# Substitutions in a nanobody designed against a universal stress protein

The surface covered by this nanobody spans a loop, neighbouring strand residues and a helical face of its target, a universal stress protein from Actinomycetota. All structures and effects described here come from computational prediction, and real binding may differ.

Target sequence: MAAQPKNIIVGFDGSQGAQRALHAAAHLIGYGSTLTVVSVDPNGVRTEPDVLAEARAWLLERLVTASYVRRAGDAANELVTVATELGADLLVVGRRSEDGEPAPGSVSAEVVRRAACNVLVVG

Starting nanobody sequence: EVQLVESGGGLVQAGGSLGLSCSASGLIFSTSTMGWYRQAPGKQREFVARISFLGIINYADTVKGRFTISRDNAKNTVYLQMNSLKPEDTAVYYCSSQDLNFEEYWGQGTLVTVSS

In silico complex, binder last:
């Protein structure tokens, strides 16, 4: 059984998969843990409103304190970069919804392949 | 007070090159992630390039192979070398920084105009 993660990062794009990932990450928080919610703007374009507002509202209702990081670019690249920058010991991502066709080279597949830390994919 | 001051913008012909720099003060540069965004008139601000405090570099697809980001921690300066410029690269270019507390800071921008 893995030790309680202390530095948890979760990717969030507002999808149902990302919501499940956020919920799982929130349940993994223990004493002294930090949670960072990372969004990646999907076309490199900073659009309004920021999807992080949804995550912030959900966590606030549950009295969970988190940091929020907004990036732009390729989602897998940016998530792995932030995990490295923060020294994360767990990166949580959701699977893409089956309502649409999975994109080749899914974010979850690329993150599992590339991240130096433990990865939890929430299905 | 954090200040980011861009320089190097100007008018250049298509196919030409231009180097931008951004001098930072009031922050701990060695632990800051530095980046460049751009905004053309009537358009939303878009990501161009980022270099983390660990030296990890990411580019927008539209600039890969043409633009190079670098940093000099001794001079508290981030650079953007722009080669093979196209008219669609015309924009105000903004320097950005993000510190370890995830606070974002922005410069006032420098205009790059690429003529056909």
């Amino acid at each position: 059984m893995a030790a309680q993660p202390k530095n948890i990062i979760v990717g969030f794009d507002g999808s149902q998969g990302a919501q499940r990932a956020l919920h799982a990450a929130a349940h993994l928080i223990g004493y002294g843990s930090t949670l960072t919610v990372v969004s990646v703007d999907p076309n490199g374009v900073r659009t309004e409103p920021d999807v992080l507002a949804e995550a912030r509202a959900w966590l606030l209702e549950r009295l969970v304190t988190a940091s929020y990081v907004r990036r732009a670019g390729d989602a897998a690249n940016e998530l792995v970069t932030v995990a490295t920058e923060l020294g994360a010991d767990l990166l949580v991502v959701g699977r893409r919804s089956e309502d649409g066709e999975p994109a080749p080279g899914s974010v979850s597949a690329e993150v599992v392949r590339r991240a130096a830390c433990n990865v939890l994919v929430v299905g | 007070e954090v200040q980011l001051v861009e320089s190097g913008g100007g008018l250049v012909q298509a196919g030409g090159s231009l180097g931008l720099s951004c001098s930072a003060s009031g922050l701990i540069f060695s632990t800051s992630t530095m980046g460049w965004y751009r905004q053309a008139p009537g358009k939303q601000r878009e990501f161009v390039a980022r270099i983390s405090f660990l030296g990890i570099i990411n580019y927008a697809d539209t600039v890969k192979g043409r633009f190079t980001i670098s940093r000099d921690n001794a001079k508290n300066t981030v650079y953007l070398q722009m080669n093979s410029l196209k008219p669609e690269d015309t924009a105000v270019y903004y320097c950005s920084s993000q510190d370890l507390n995830f606070e974002e800071y922005w410069g006032q921008g420098t205009l790059v105009t690429v003529s056909s």

Numbering runs sequentially along each chain, without an antibody scheme. All substitutions are in the binder. Each mutant is built from, and compared with, the best design up to that point, called the parent sequence.

## CDR3 at the target's strands

F102->V shrinks a CDR3 side chain that rests against target S67, V69 and L86. With this substitution, the binder is predicted to bind the target less well. The model cannot place the mutant reliably. Valine may give up the ring's contacts while still constraining the loop.

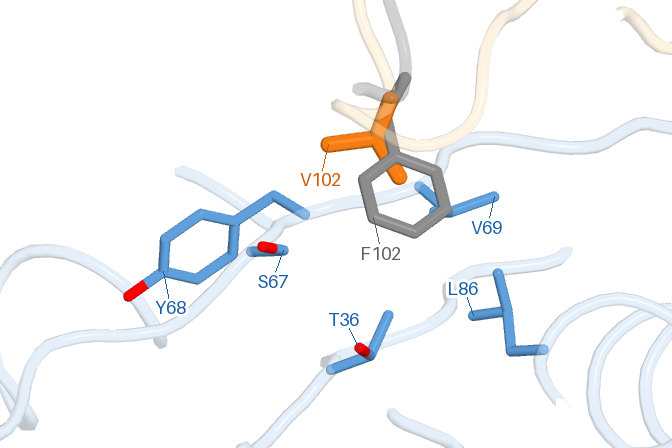
F102->V near target S67, V69 and L86, with the old side chain in gray, the new one in orange and target residues in blue. Throughout, dashed lines are the polar contacts of just the one model drawn; the text goes by what most predictions agree on, which may be fewer bonds.

F102->G removes the same ring entirely. The predicted effect is much stronger binding, and this mutant becomes the parent sequence. G102 only grazes target Y68 and V69, while binder Q98 gains a hydrogen bond to the backbone of target R70. Binder F47 loses contact with target G73, and binder N58 loses its hydrogen bond to target T81. Since valine did not help, glycine's backbone freedom may matter more than size, letting CDR3 settle against the strand.

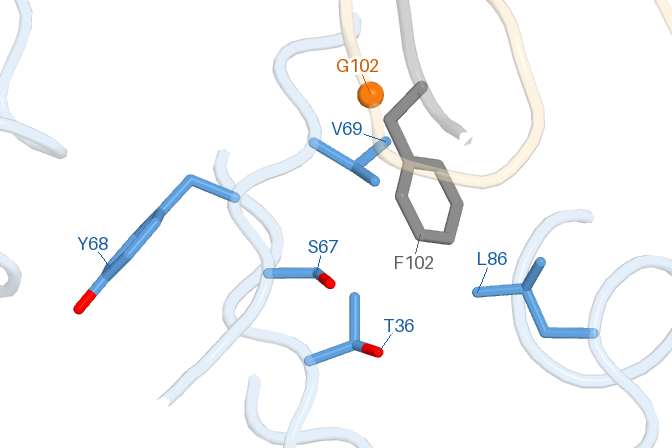
F102->G near target S67, Y68, V69 and L86.

## CDR2 and neighbouring loops at the helical face

S52->D alters a CDR2 serine lying against target E85. In the model, the binder appears to bind far less tightly, and its position becomes uncertain. A larger, charged side chain may be hard to accommodate so close to the helix.

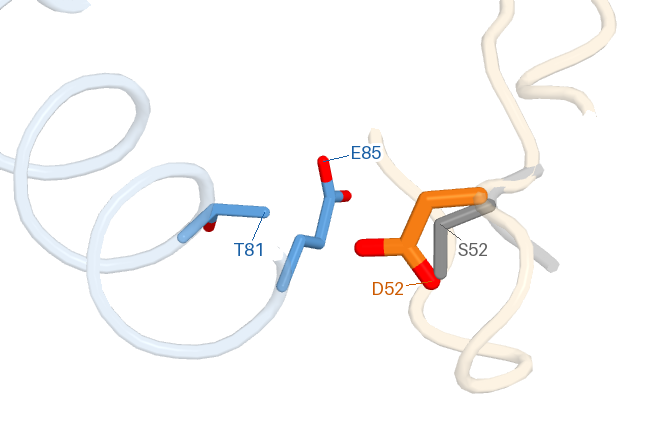
S52->D overlaid on the parent's pose, with target T81 and E85.

The next mutant combines T33->S, F53->L, G55->D and G102->F. In the parent, T33 of CDR1 brushes target R71 and E85, F53 leans on E85, G55 has no steady partner, and G102 grazes target Y68 and V69. The prediction is a large loss of binding, with no dependable arrangement of the complex. Restoring F102 undoes an earlier gain and may contribute, but the four effects cannot be separated.

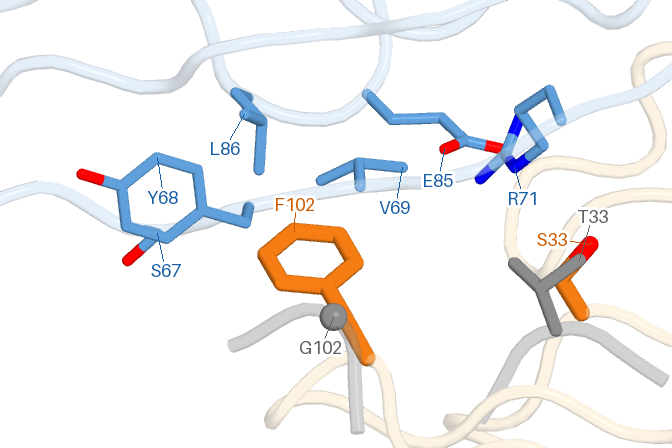
G102->F and T33->S, with target S67, Y68, V69, R71, E85 and L86.

S52->K replaces the serine next to target E85 with a long, positive side chain. The modelled interaction is far weaker than in the parent sequence, and no reliable binding mode emerges. Lysine could in principle pair with glutamate, yet both charges fare badly here, which suggests a shortage of room.

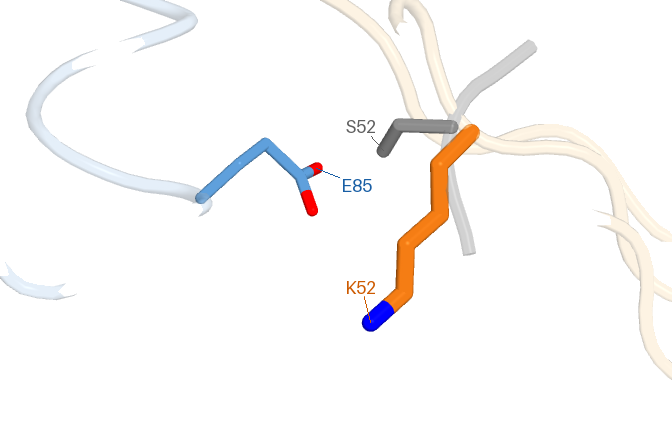
S52->K beside target E85.

R50->V removes a CDR2 arginine that forms a salt bridge with target E78, hydrogen-bonds to the backbone of target A72 and lies against target R71 despite their like charges. Predicted binding goes down sharply, and the model no longer settles on a complex. Valine has neither the reach nor the polar groups to keep these interactions.

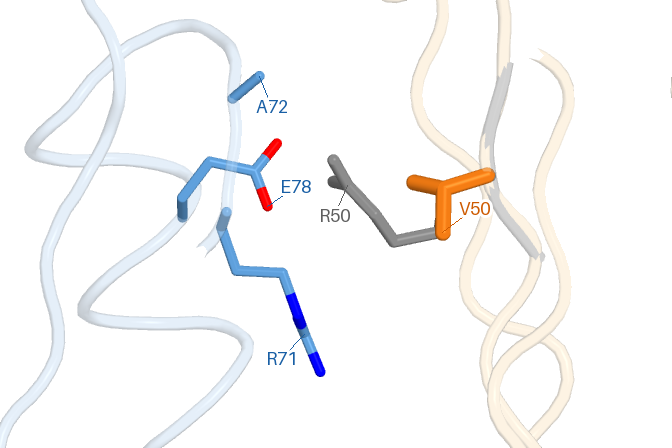
R50->V overlaid on the parent's pose, with target R71, A72 and E78.

S52->M, I56->L, L100->P and G102->A are made together. The original S52 and I56 touch target E85 and T81 respectively, while L100 skims target L86 and G102 skims target Y68 and V69. This binder plausibly binds much worse, according to the model, and its placement is unresolved. Crowding at position 52 or a stiffer CDR3 could contribute, though no single substitution can be blamed.

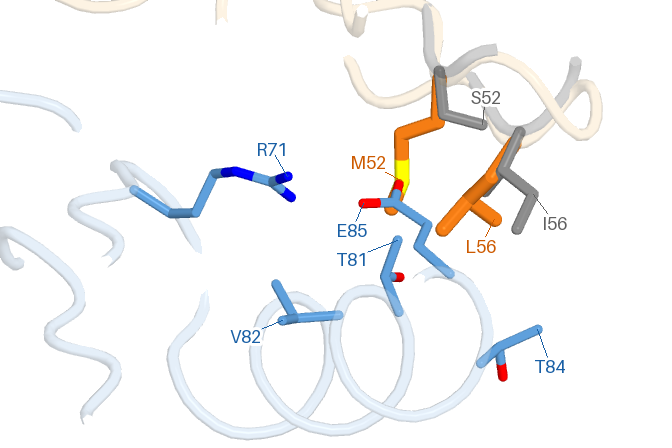
I56->L and S52->M overlaid on the parent's pose, with target R71, T81, V82, T84 and E85.

G102->S adds a small polar side chain where glycine lightly meets target Y68 and V69. Binding is predicted to be much weaker, with no trustworthy set of contacts. That even serine is poorly tolerated supports the idea that the loop needs a conformation, or a close approach, that glycine allows.

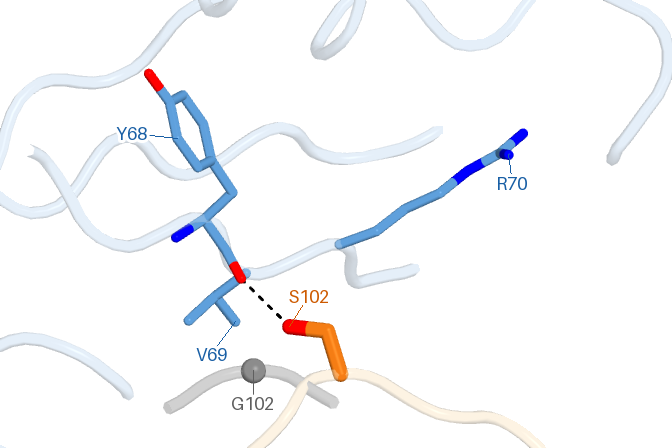
G102->S beside target Y68, V69 and R70.

R50->K keeps the positive charge of the residue contacting target R71, A72 and E78. The binder appears to hold the target far less tightly in the prediction, which leaves its orientation in doubt. Charge alone seems insufficient. Arginine's flat guanidinium group can donate several hydrogen bonds and stack against another arginine, which lysine's amine cannot match.

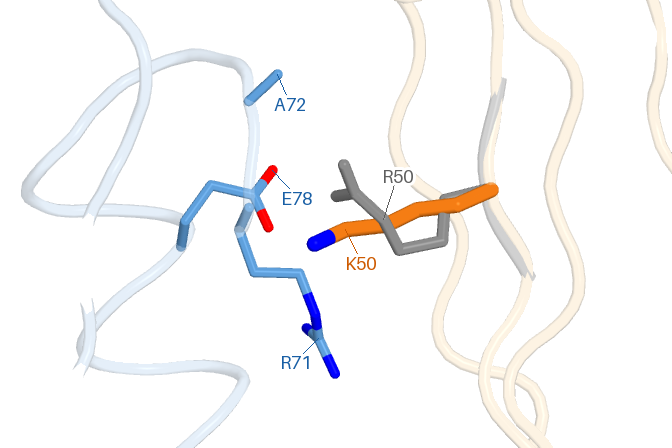
R50->K overlaid on the parent's pose, with target R71, A72 and E78.

T33->S, now on its own, trims a methyl group from the CDR1 residue that brushes target R71 and E85. The computed result is a gain in binding, and the mutant becomes the parent sequence. S33 makes the same light contacts, so these do not explain the improvement. The earlier loss in the mutant containing S33 therefore probably arose from its other substitutions.

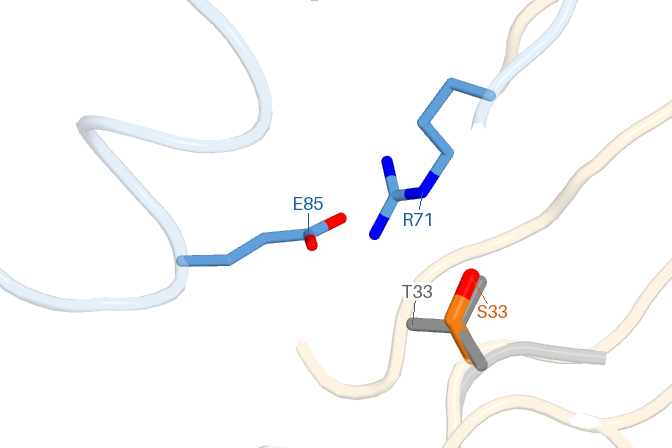
T33->S near target R71 and E85.

R50->K, S52->D, I56->F and L100->T are combined next. In the current parent, R50 engages target R71 and E78, S52 meets target E85, I56 covers target T81 and T84, and L100 skims target L86. The modelled association is much weaker than the parent's, with no well-defined complex. K50 and D52 were each unfavourable alone, so little can be learned about the other two.

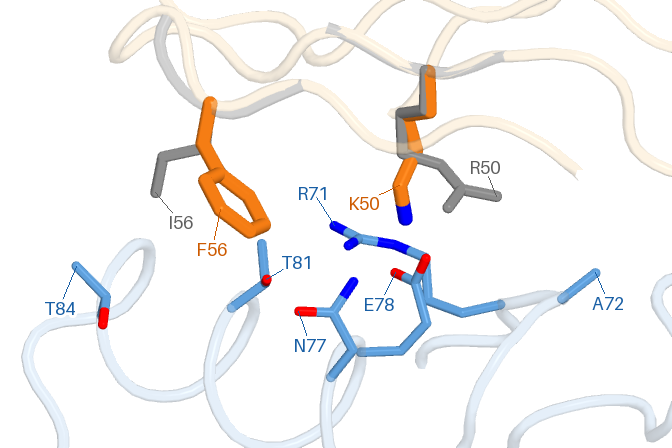
I56->F and R50->K overlaid on the parent's pose, with target R71, A72, N77, E78, T81 and T84.

L54->D puts an acid in place of a leucine resting on target T84. Predicted binding falls steeply, and the binder cannot be positioned with confidence. The substitution probably sacrifices a nonpolar contact while bringing negative charge near target E85.

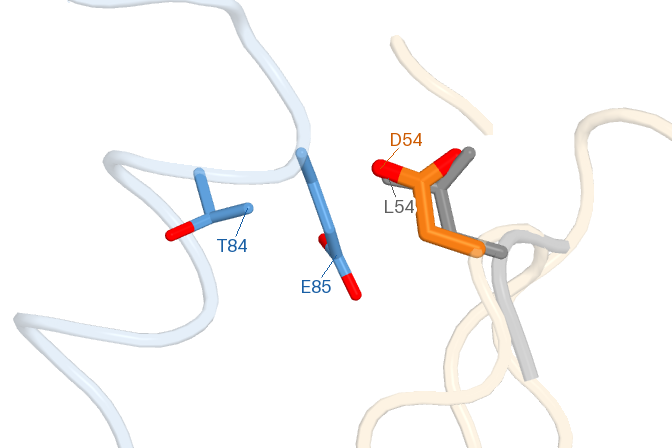
L54->D beside target T84 and E85.

R50->G strips away the side chain that lies along target R71 and pairs with target E78. The binder is expected to bind much more poorly, and its docking is uncertain. Unlike at position 102, glycine here probably just removes important contacts.

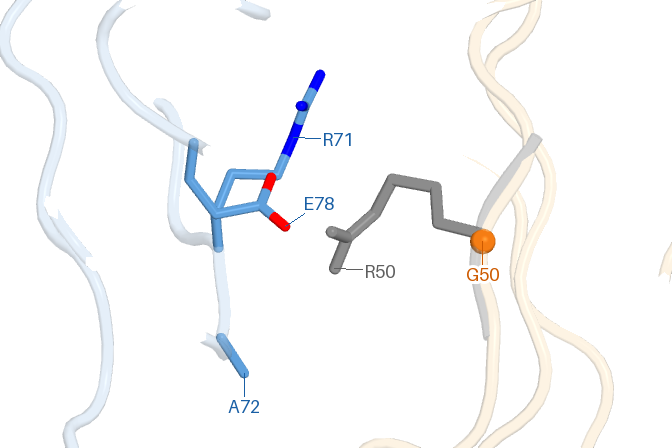
R50->G overlaid on the parent's pose, with target R71, A72 and E78.

R50->N offers the same partners, target R71 and E78, a neutral amide. The predicted effect is far weaker binding, again without a reliable complex. Asparagine can donate hydrogen bonds, but it is short and cannot form the salt bridge. Together, the four replacements point to a specific need for arginine.

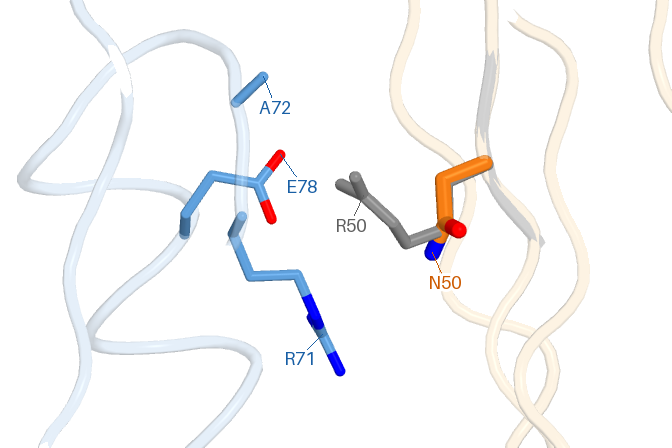
R50->N overlaid on the parent's pose, with target R71, A72 and E78.

## CDR3 and CDR2 across the interface

E104->Y replaces the CDR3 glutamate that forms a salt bridge with target R46, a loop residue also flanked by binder Y37 and W106. The mutant appears to bind far less tightly in the model, which finds no convincing placement. An aromatic ring can lie against arginine, but seemingly does not make up for the lost charge pair.

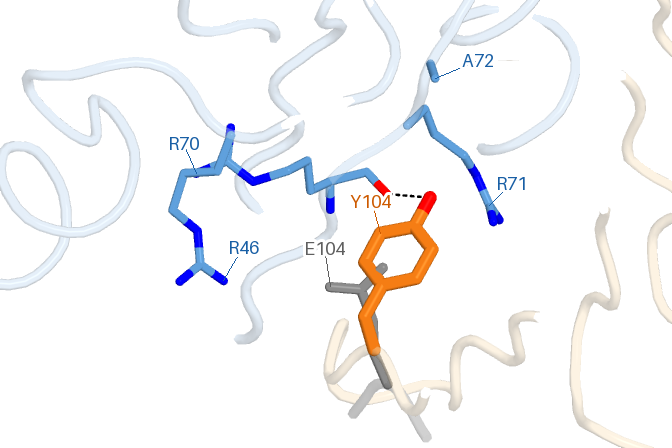
E104->Y with target R46, R70, R71 and A72.

S52->G, F53->Y, L54->N and G102->D form the next mutant. Beforehand, S52 and F53 contact target E85, L54 contacts target T84, and G102 grazes target Y68 and V69. The prediction is a large loss, and the new contacts cannot be assigned reliably. Giving up L54 and G102 was costly in single mutants and may be so here, although neither change is isolated.

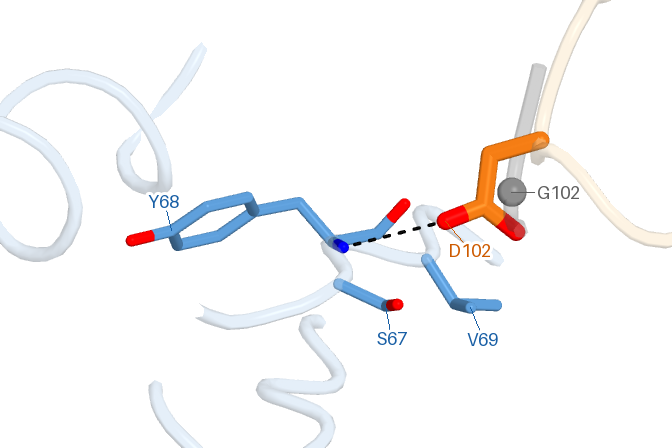
G102->D beside target S67, Y68 and V69.

E104->I exchanges the salt-bridge partner of target R46 for a branched hydrocarbon. The computed interaction is much weaker than in the parent sequence, and the binding mode is ill-defined. As with tyrosine, the probable cause is that target R46 loses its countercharge.

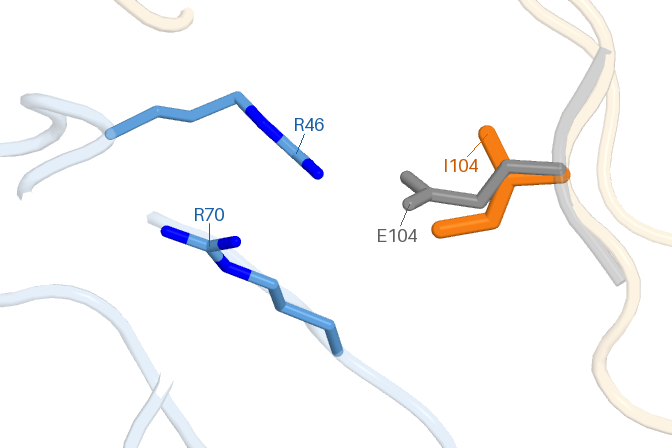
E104->I overlaid on the parent's pose, with target R46 and R70.

S52->G, F53->K, D99->N and N101->I are introduced together. In the parent, S52 and F53 lie against target E85, D99 has no steady target contact, and N101 lightly touches target S67 and Y68. Predicted binding goes up, and all four substitutions are kept. K53 hydrogen-bonds to the backbone of target E85, G52 only brushes that residue, and binder L54 now rests on it too. I101 extends the light strand contact to target V69, while N99 still has no steady partner. A small residue at 52 and a hydrogen-bond donor at 53 may suit this end of the helix, but the gain belongs to the set.

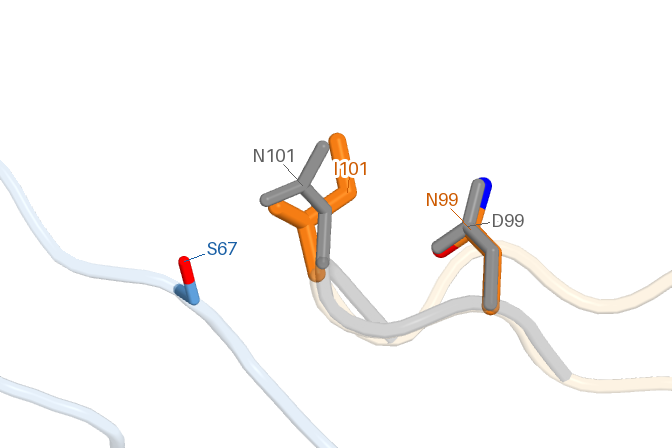
N101->I and D99->N, with target S67.

## The resulting interface

The best design carries T33->S, S52->G, F53->K, D99->N, N101->I and F102->G. It is predicted to bind far better than the starting nanobody, with a confidently modelled interface.

Final nanobody sequence: EVQLVESGGGLVQAGGSLGLSCSASGLIFSTSSMGWYRQAPGKQREFVARIGKLGIINYADTVKGRFTISRDNAKNTVYLQMNSLKPEDTAVYYCSSQNLIGEEYWGQGTLVTVSS

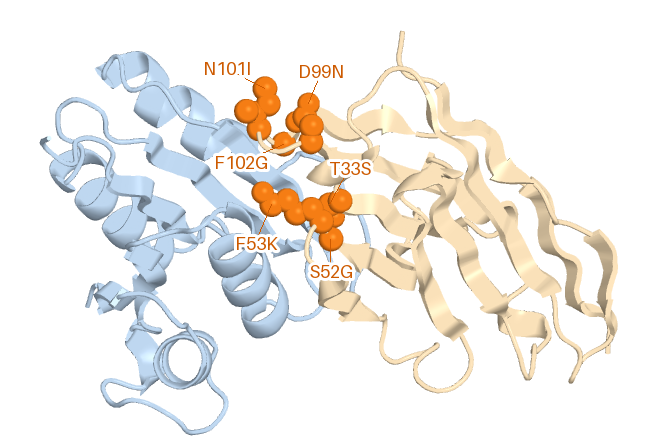
The whole final complex, with the target in pale blue, the binder in pale orange and side chains that differ from the start as orange spheres.

## What the target asks of a binder

The predictions favour two charge pairs: binder R50 with target E78, alongside target R71, and binder E104 with target R46. Around them, the binder's framework holds the target loop. Y37 and W106 flank target R46, Q44 meets target V45, and R45 and F47 make backbone hydrogen bonds to target R46 and G44. These framework residues were not varied.

On the helix, the modelled interface uses nonpolar binder L54 and I56 over target T81, T84 and E85, with binder N58 hydrogen-bonding to target E78 and T81. The predictions favour serine over threonine at binder position 33 and a small residue at 52, while G52, K53, N99 and I101 are supported only as a group. At the strands they favour binder G102, accompanied by hydrogen bonds from binder Q98 to target R71 and the R70 backbone.

They argue against replacing binder R50, even with lysine, and against removing the acid at 104, placing larger charged residues at 52, introducing an acid at 54 or adding a side chain at 102.